# Point mutations in a minibinder against Thermus phosphoenolpyruvate synthase

The target is phosphoenolpyruvate synthase from Thermus.

Target sequence, which may represent one domain of the enzyme: MVNPGLTPLAQAEGQGEVLLLRQAQELGFPVKGTWVVGLWEEFAHLNNLAERIGRLFQGVFGVRIDEERLLLAAEEAKRAVRESYLLPERAEAFLEALGGRGPFLVRRAGEGVYHPAQTPREALFALKRLWAEAFRVEAILERYPALLPPPPALTVLVQEVTTLPPPEGGLLEDPFLSLDLSQALGQKVVAYTWEGALLRIESARGG

Starting binder sequence: SSEDREQVEALIDAMLEAEQSAPDKIYEEIEAAVRKIYAEGAANLEEGFEILRKNLSPDALKRVEDQFEKNQ

Backbone model:
């Protein structure tokens, strides 16, 4: 199966927020340009990250957590991700798919924290930033006692906007759209918008 | 102008490239500076570098400057 690295939402397979966004788009809600990125597994495999990062954490989680080694391992893991490479063909395909577009918000599916990107190249670097953030000390501790770093598949959304929101402003909860969307989807959700575009859907788990 | 926008984009590209190999403290400084450029809306390269000089430590600034010169 060919993984193009970046899939328009209408054609994306997924669960959670990816599914909710696709359903909203199919129902005619104002979901603008949104792409789903599934490159983590290929990227991690190409760069042998599972083994490299696994070795960095050997001895960290013994009888007691070795805090100094945890800090060093996390820093080295983040750098390993940032310094590693996509296949040139994947990077080119990513840039071409987004060419002439922008600006973008780049975020992990299911989460509201985003990284702005003015250009497709900036979106590509934001992708690596998001992957590296999975190896922050706090993120590692939340997954404990997992033996290895988080799963190799980290779903990312790239979402085109007309202008970038202020760093402090974020996406806005839209109560009326939330109500309409909840009725249309048959489940309670919260819709977040920017400049009239539906960018994020948050659901109560199970509900 | 379109040439000015291209130069600011080139500066941001160099910042993003420079931070990849940097220690976490420097990486975070450069990331925050990128957000400052977005927030202040640098109109040209000179304005971009003015933001950098105000917001980056000497080590972070040198990394960005070196990368920008290499990219030329």
């Amino acid at each position: 199966m060919v993984n193009p690295g970046l899939t328009p939402l209408a054609q994306a397979e997924g669960q959670g927020e990816v599914l909710l966004l696709r359903q909203a788009q199919e129902l005619g809600f104002p979901v603008k340009g949104t792409w789903v990125v599934g490159l983590w597994e290929e990227f991690a495999h190409l760069n042998n990250l599972a083994e490299r990062i696994g070795r960095l954490f050997q001895g960290v989680f013994g009888v007691r957590i070795d805090e100094e080694r945890l800090l060093l391992a996390a820093e080295e893991a983040k750098r390993a991700v940032r310094e590693s490479y996509l296949l040139p063909e994947r990077a080119e395909a990513f840039l071409e798919a987004l060419g002439g577009r922008g600006p973008f918000l780049v975020r992990r599916a299911g989460e509201g924290v985003y990284h702005p990107a003015q250009t497709p190249r900036e979106a590509l670097f934001a992708l690596k930033r998001l992957w590296a953030e999975a190896f922050r000390v706090e993120a590692i501790l939340e997954r404990y006692p997992a033996l290895l770093p988080p799963p190799p598949a980290l779903t990312v959304l790239v979402q085109e906007v007309t202008t970038l929101p202020p760093p402090e402003g974020g996406l806005l909860e839209d109560p009326f759209l939330s109500l309409d969307l909840s009725q249309a989807l048959g489940q309670k959700v919260v819709a977040y918008t920017w400049e009239g575009a539906l960018l994020r859907i948050e659901s109560a788990r199970g509900g | 102008s379109s040439e000015d926008r291209e130069q600011v984009e080139a500066l941001i590209d160099a910042m993003l490239e420079a931070e990849q190999s940097a220690p976490d403290k420097i990486y975070e400084e450069i990331e925050a500076a990128v957000r400052k450029i977005y927030a202040e809306g640098a109109a040209n390269l000179e304005e971009g570098f003015e933001i950098l000089r105000k917001n980056l430590s000497p080590d972070a600034l040198k990394r960005v400057e070196d990368q920008f010169e290499k990219n030329q």

All structures and binding effects described here are inferred by computation, and none has been measured.

(1) The first candidate changes Tyr38 to His in the binder's second helix. Versus the starting design, it is predicted to bind far better. The tyrosine rests against target Pro116, Gln118, Glu122 and Leu164 and forms a hydrogen bond with Glu122. Histidine keeps that bond and the packing with Gln118 and Glu122, but no longer reaches Pro116 or Leu164. A smaller, more polar ring may sit more comfortably beside the glutamine and glutamate, although the contacts alone do not explain so large a gain. This candidate becomes the template, meaning the best design so far, on which new mutations are made and against which they are judged.

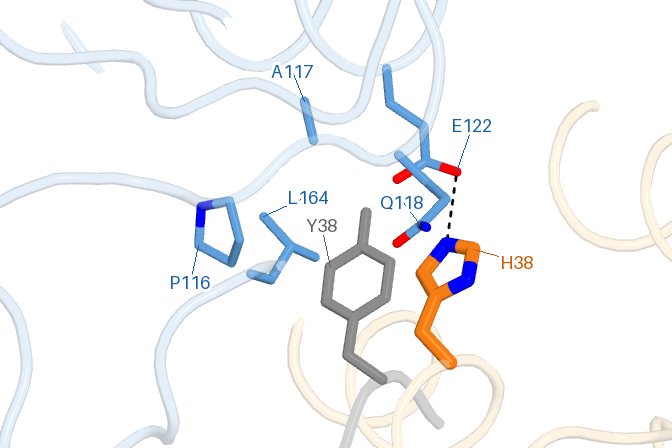
Binder Tyr38 to His, with the old side chain in gray, the new one in orange, and target Pro116, Ala117, Gln118, Glu122 and Leu164 in blue. Here and below, any dashes link polar atoms that lie close in one sampled model; the discussion ignores those that don't recur across predictions.

(2) Following the mutation of Glu40 to Gln, also in the binder's second helix, the complex is predicted to be about equally stable. Neither the acid nor the amide makes lasting contact with the target. The exchange removes a negative charge while preserving size, and that charge appears to matter little at a position outside the interface. The template keeps Glu40.

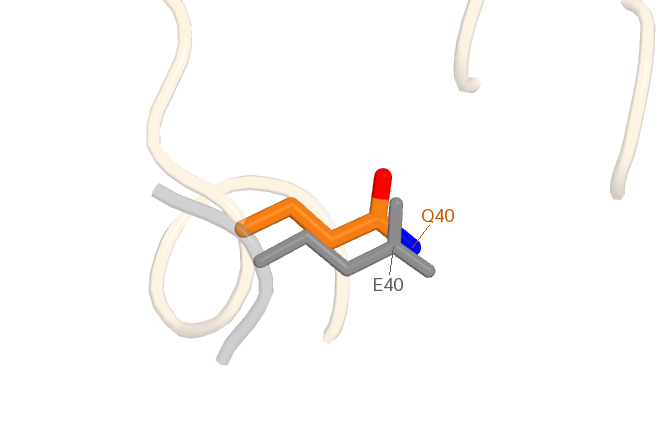
Binder Glu40 to Gln, with no target residue near enough to be drawn.

(3) Changing Gln20 to Ala, at the end of the first helix, renders the binder less potent in its predicted binding. In the template, the glutamine lies against the ring of target Phe125. Alanine loses this contact and only grazes target Arg79, Arg82 and Glu83. Although glutamine is polar at its tip, its methylene groups can cover a nonpolar surface, and a methyl group is probably too short to do the same here. The mutation is not retained.

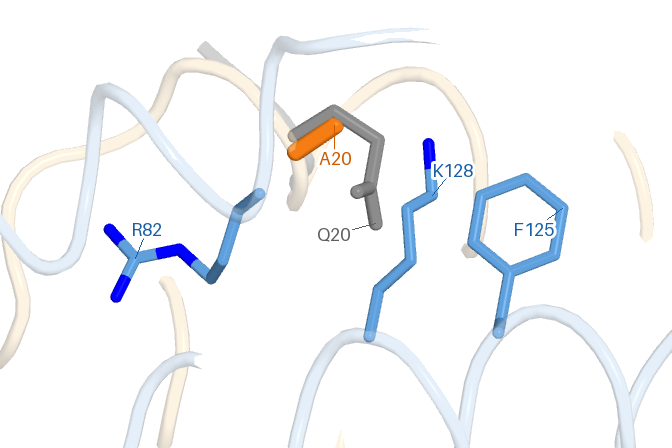
Binder Gln20 to Ala, shown with target Arg82, Phe125 and Lys128.

(4) With Ala22 changed to Ile, in the loop between the binder's first two helices, the interface is expected to become far weaker. Ala22 forms a hydrogen bond to target Arg82 through its backbone. The isoleucine candidate cannot be placed reliably on the target, so its contacts are unknown. A backbone bond needs no particular side chain, but it does need a particular loop shape, which a bulkier residue may disturb. Ala22 stays in the template.

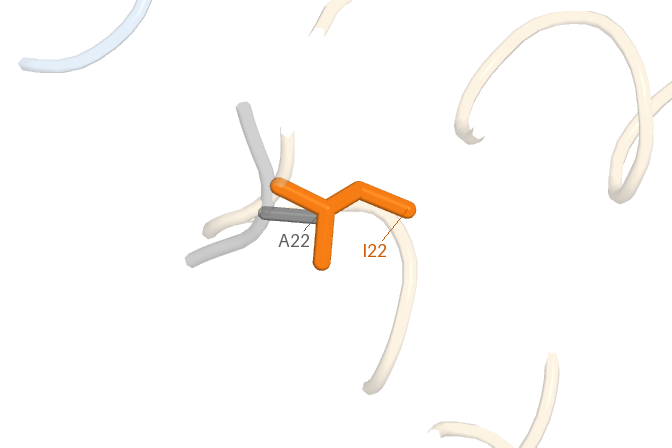
Binder Ala22 to Ile, with no target residue within drawing distance.

(5) The next candidate changes binder Gln20 to Leu and, when assessed against the target, is predicted to bind about as strongly as the template. Leucine lies against target Phe125 just as glutamine does. Taken with the alanine result, this suggests that position 20 needs enough side chain to reach the aromatic ring, and that either a polar or a nonpolar tip will serve. With no clear advantage to leucine, Gln20 remains.

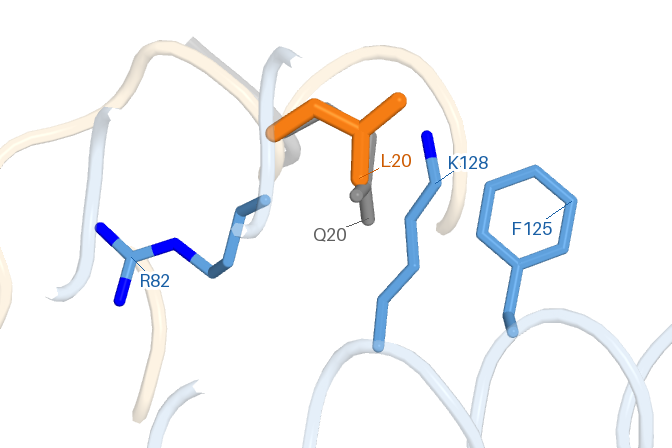
Binder Gln20 to Leu, shown with target Arg82, Phe125 and Lys128.

(6) The mutation of Tyr27 to Ser, in the binder's second helix, is computed to be strongly unfavorable for binding. The tyrosine packs against target Arg82 and Arg129, whereas serine forms hydrogen bonds with them. Elsewhere, binder Glu19 gains a backbone hydrogen bond to Arg82 and a salt bridge with Arg129, binder Gln20 gains a hydrogen bond to target Lys128, and binder Glu28 loses its salt bridge with Arg129. The new polar contacts evidently do not make up for the ring. An aromatic face gives arginine a broad surface to lie on, while exposed hydrogen bonds must compete with water, which may account for the difference. The template keeps Tyr27.

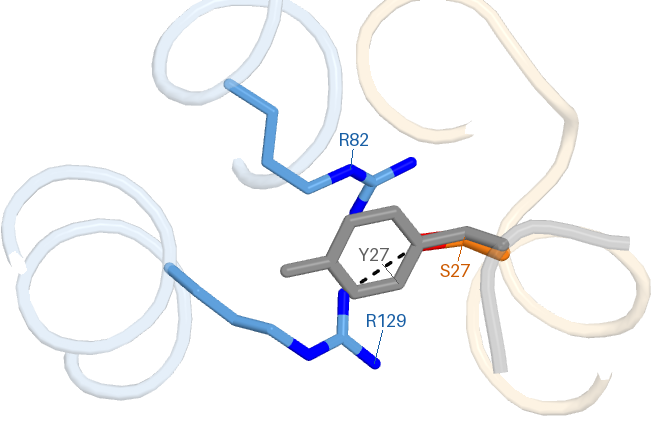
Binder Tyr27 to Ser, shown with target Arg82 and Arg129.

(7) Versus the template, a candidate that changes Glu28 to Asp in the binder's second helix is predicted to bind about equally well. Glutamate forms a salt bridge with target Arg129, while aspartate, shorter by a methylene group, makes no persistent contact. The bridge therefore seems dispensable, perhaps because binder Glu31 also pairs with that arginine. By the same reasoning, its loss is unlikely to explain the result for Tyr27 to Ser. Glu28 is left in place.

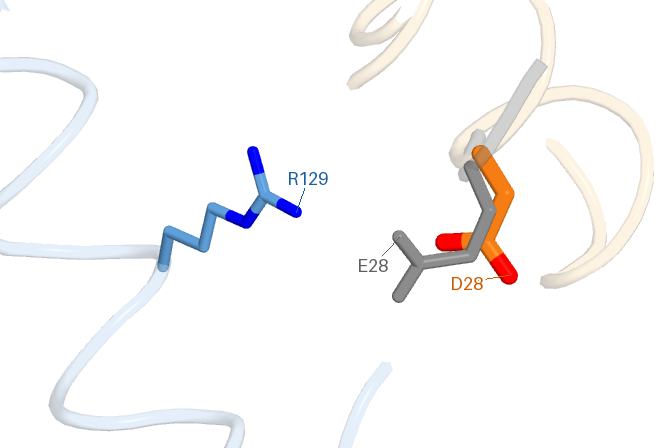
Binder Glu28 to Asp, shown with target Arg129.

(8) Following the mutation of Pro23 to Leu, in the binder's loop, the modelled complex is far less stable. The proline only brushes target Glu75, Arg79 and Arg82, and no dependable binding arrangement emerges for the leucine candidate. Such light contact suggests that proline contributes mainly through conformation. Its ring restricts the backbone just before the second helix and may help to position binder Ala22 and Asp24, which both engage target Arg82. The template is unchanged.

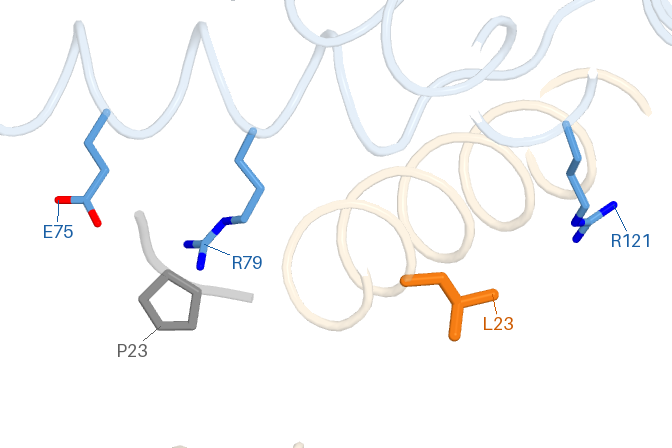
Binder Pro23 to Leu, with the candidate superimposed on the template's pose and target Glu75, Arg79 and Arg121 drawn.

(9) Changing Met15 to Ala, in the first helix, is predicted to render the binder far less potent at binding the target. Neither residue has a sustained contact with the target, and a hydrogen bond even appears between binder Arg35 and target His115, so the contacts do not explain the loss. One possibility is that methionine supports the packing of the binder's own helices, and that shortening it unsettles the surface they present. Met15 is kept.

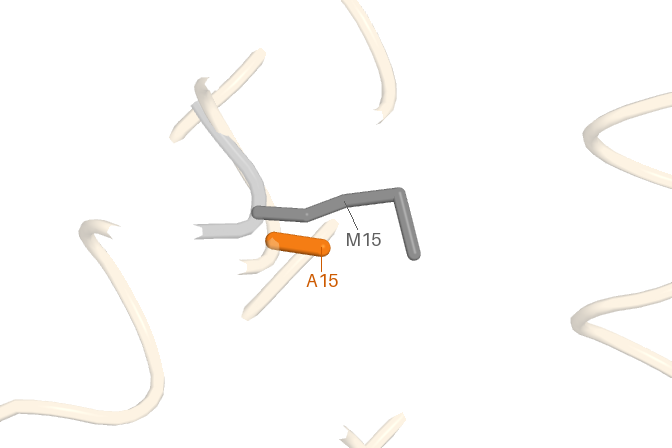
Binder Met15 to Ala, with no target residue close enough to appear.

(10) With binder Glu28 changed to Arg, the interface is expected to become weaker. The salt bridge with target Arg129 gives way to one with target Glu92, and the binder shifts on the target. Since aspartate gives up the original bridge at no evident cost, the likelier cause is the long, positively charged side chain, which would be repelled by Arg129 and may draw the binder toward a less suitable position. The template again keeps Glu28.

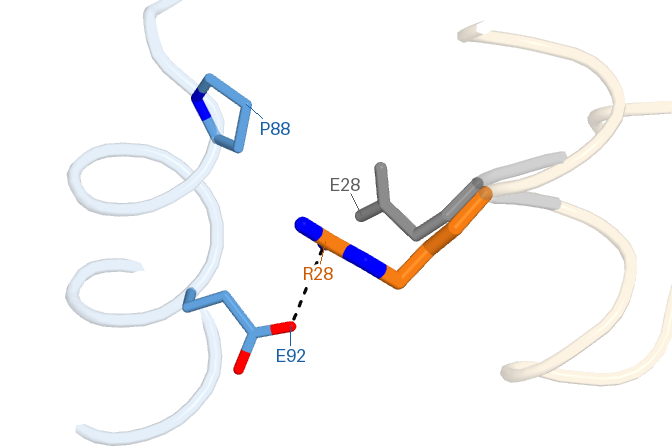
Binder Glu28 to Arg, with the template superimposed on the candidate's pose and target Pro88 and Glu92 drawn.

(11) A candidate that changes binder Pro23 to Ala is assessed next, and it is predicted to bind far less strongly than the template. Proline's glancing contacts with target Glu75, Arg79 and Arg82 cannot be compared with those of alanine, because the candidate's placement is too uncertain. As a small replacement fares poorly along with the larger leucine, excess bulk is an unlikely common cause. Both results point instead to the loss of proline's backbone restraint. Pro23 remains.

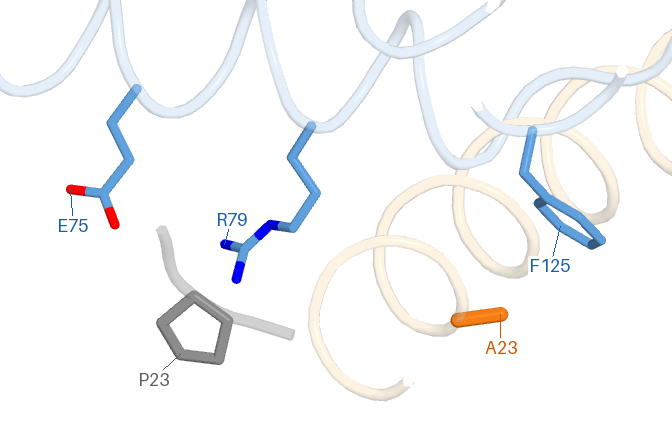
Binder Pro23 to Ala, with the candidate superimposed on the template's pose and target Glu75, Arg79 and Phe125 drawn.

(12) The mutation of Ser21 to Asp, in the same binder loop, has essentially no effect on predicted binding. Serine sits against target Glu83, whereas aspartate only skims Arg79 and Glu83. Attraction to the arginine may offset repulsion from the glutamate, or the contacts may simply be too light to matter. The template retains Ser21.

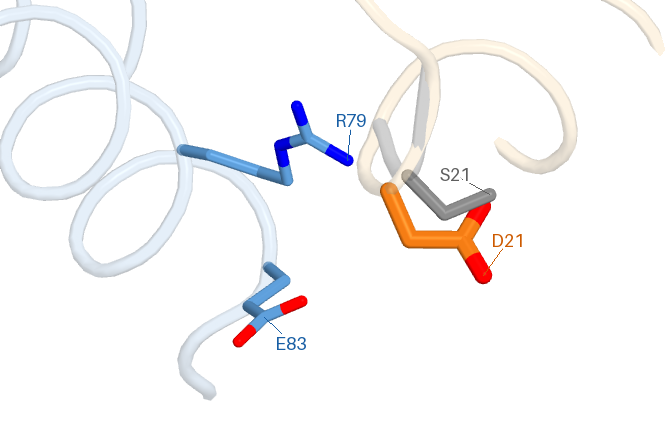
Binder Ser21 to Asp, shown with target Arg79 and Glu83.

(13) Versus the template, a candidate that changes Arg35 to Phe in the binder's second helix is predicted to bind better. The arginine makes only marginal contact with target Pro116. Phenylalanine settles against target Leu164, Pro166 and Pro167, a nonpolar stretch of loop that plausibly suits an aromatic ring better than a charged group. Binder His38 also gains contact with Leu164 and binder Gln20 forms a hydrogen bond to target Lys128, while binder Ile12 loses contact with target Glu122. The new hydrophobic packing is the likeliest source of the gain, though these accompanying changes may contribute. This candidate, carrying Phe35 and His38, becomes the template.

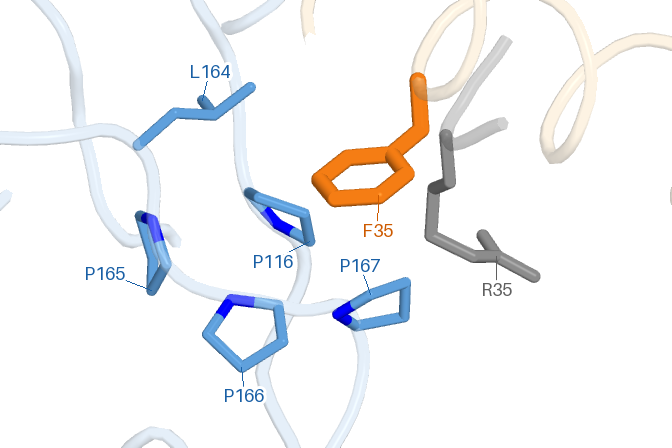
Binder Arg35 to Phe, shown with target Pro116, Leu164, Pro165, Pro166 and Pro167.

(14) Following the mutation of Ala22 to Leu in the binder's loop, the complex is predicted to be far less stable. The backbone hydrogen bond to target Arg82 survives. Binder Glu19 gains a salt bridge with target Arg129 as binder Glu28 loses its own, and binder Glu31 gains a hydrogen bond to target His115. These exchanges do not readily explain so large a loss. Together with the isoleucine result, the outcome suggests that the loop accommodates a large aliphatic side chain poorly at this position. Ala22 is retained.

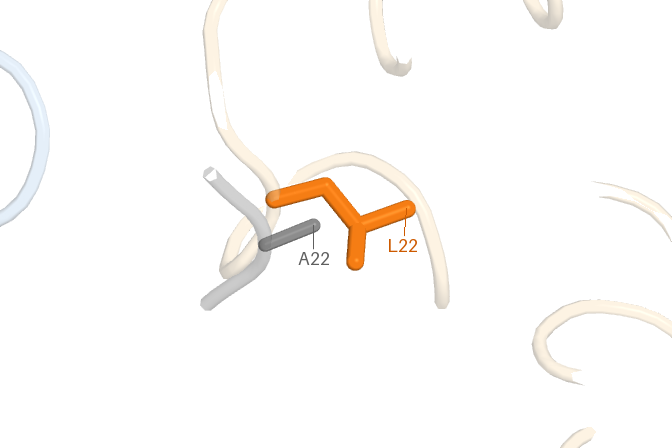
Binder Ala22 to Leu, with no target residue near enough to be shown.

(15) Changing Ser2 to Glu, at the start of the first helix, leaves the binder neither clearly more nor clearly less potent in its predicted binding. Neither side chain engages the target consistently, so the added charge presumably has no partner there to attract or repel. The template keeps Ser2.

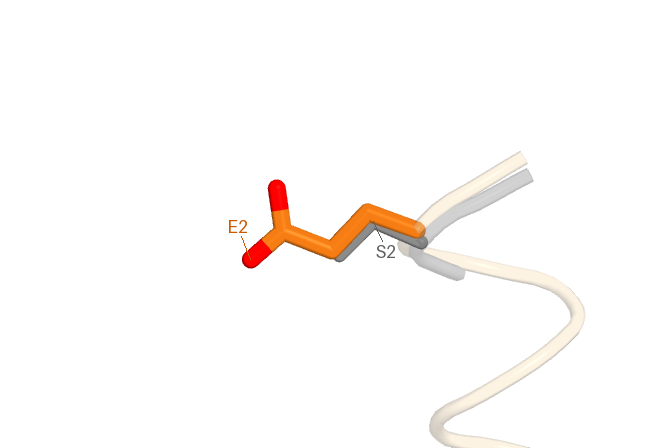
Binder Ser2 to Glu, with no target residue close enough to be drawn.

The best design overall is candidate 13, which combines Tyr38 to His with Arg35 to Phe. It is predicted to bind far better than the starting design, and its interface is modelled with confidence.

Final binder sequence: SSEDREQVEALIDAMLEAEQSAPDKIYEEIEAAVFKIHAEGAANLEEGFEILRKNLSPDALKRVEDQFEKNQ

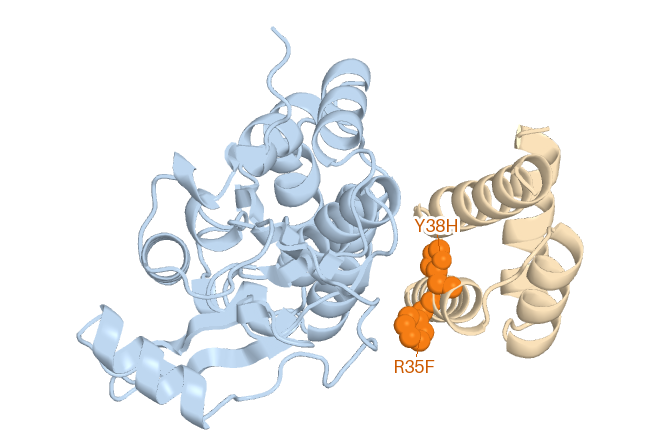
The whole final complex, with the target in pale blue, the binder in pale orange, and the mutated side chains Phe35 and His38 as orange spheres.

Against this target, the predictions favor a binder that presents ring-bearing side chains along its second helix. Position 27 is best served, among the residues tried, by tyrosine against target Arg82 and Arg129, position 35 by phenylalanine against Leu164, Pro166 and Pro167, and position 38 by the compact, hydrogen-bonding histidine beside Gln118 and Glu122. On the first helix, position 20 appears to need the reach of glutamine or leucine to cover target Phe125, which binder Leu16 also contacts. Acidic binder residues complement the target's basic surface in the model: Asp13 and Glu17 pair with Arg121, Asp24 with Lys78 and Arg82, and Glu28 and Glu31 with Arg129. Of these acids only Glu28 is tested, and it tolerates shortening but not replacement by arginine.

The predictions also favor keeping Met15, a small Ala22 and a rigid Pro23, whose side chains probably shape the binder more than they touch the target. The mutations tried at binder positions 2, 21 and 40 make little difference. The changes to avoid are cutting back the side chains at positions 15, 20 and 27, adding bulk at 22, replacing the proline at 23, and placing a positive charge at 28, close to target Arg129.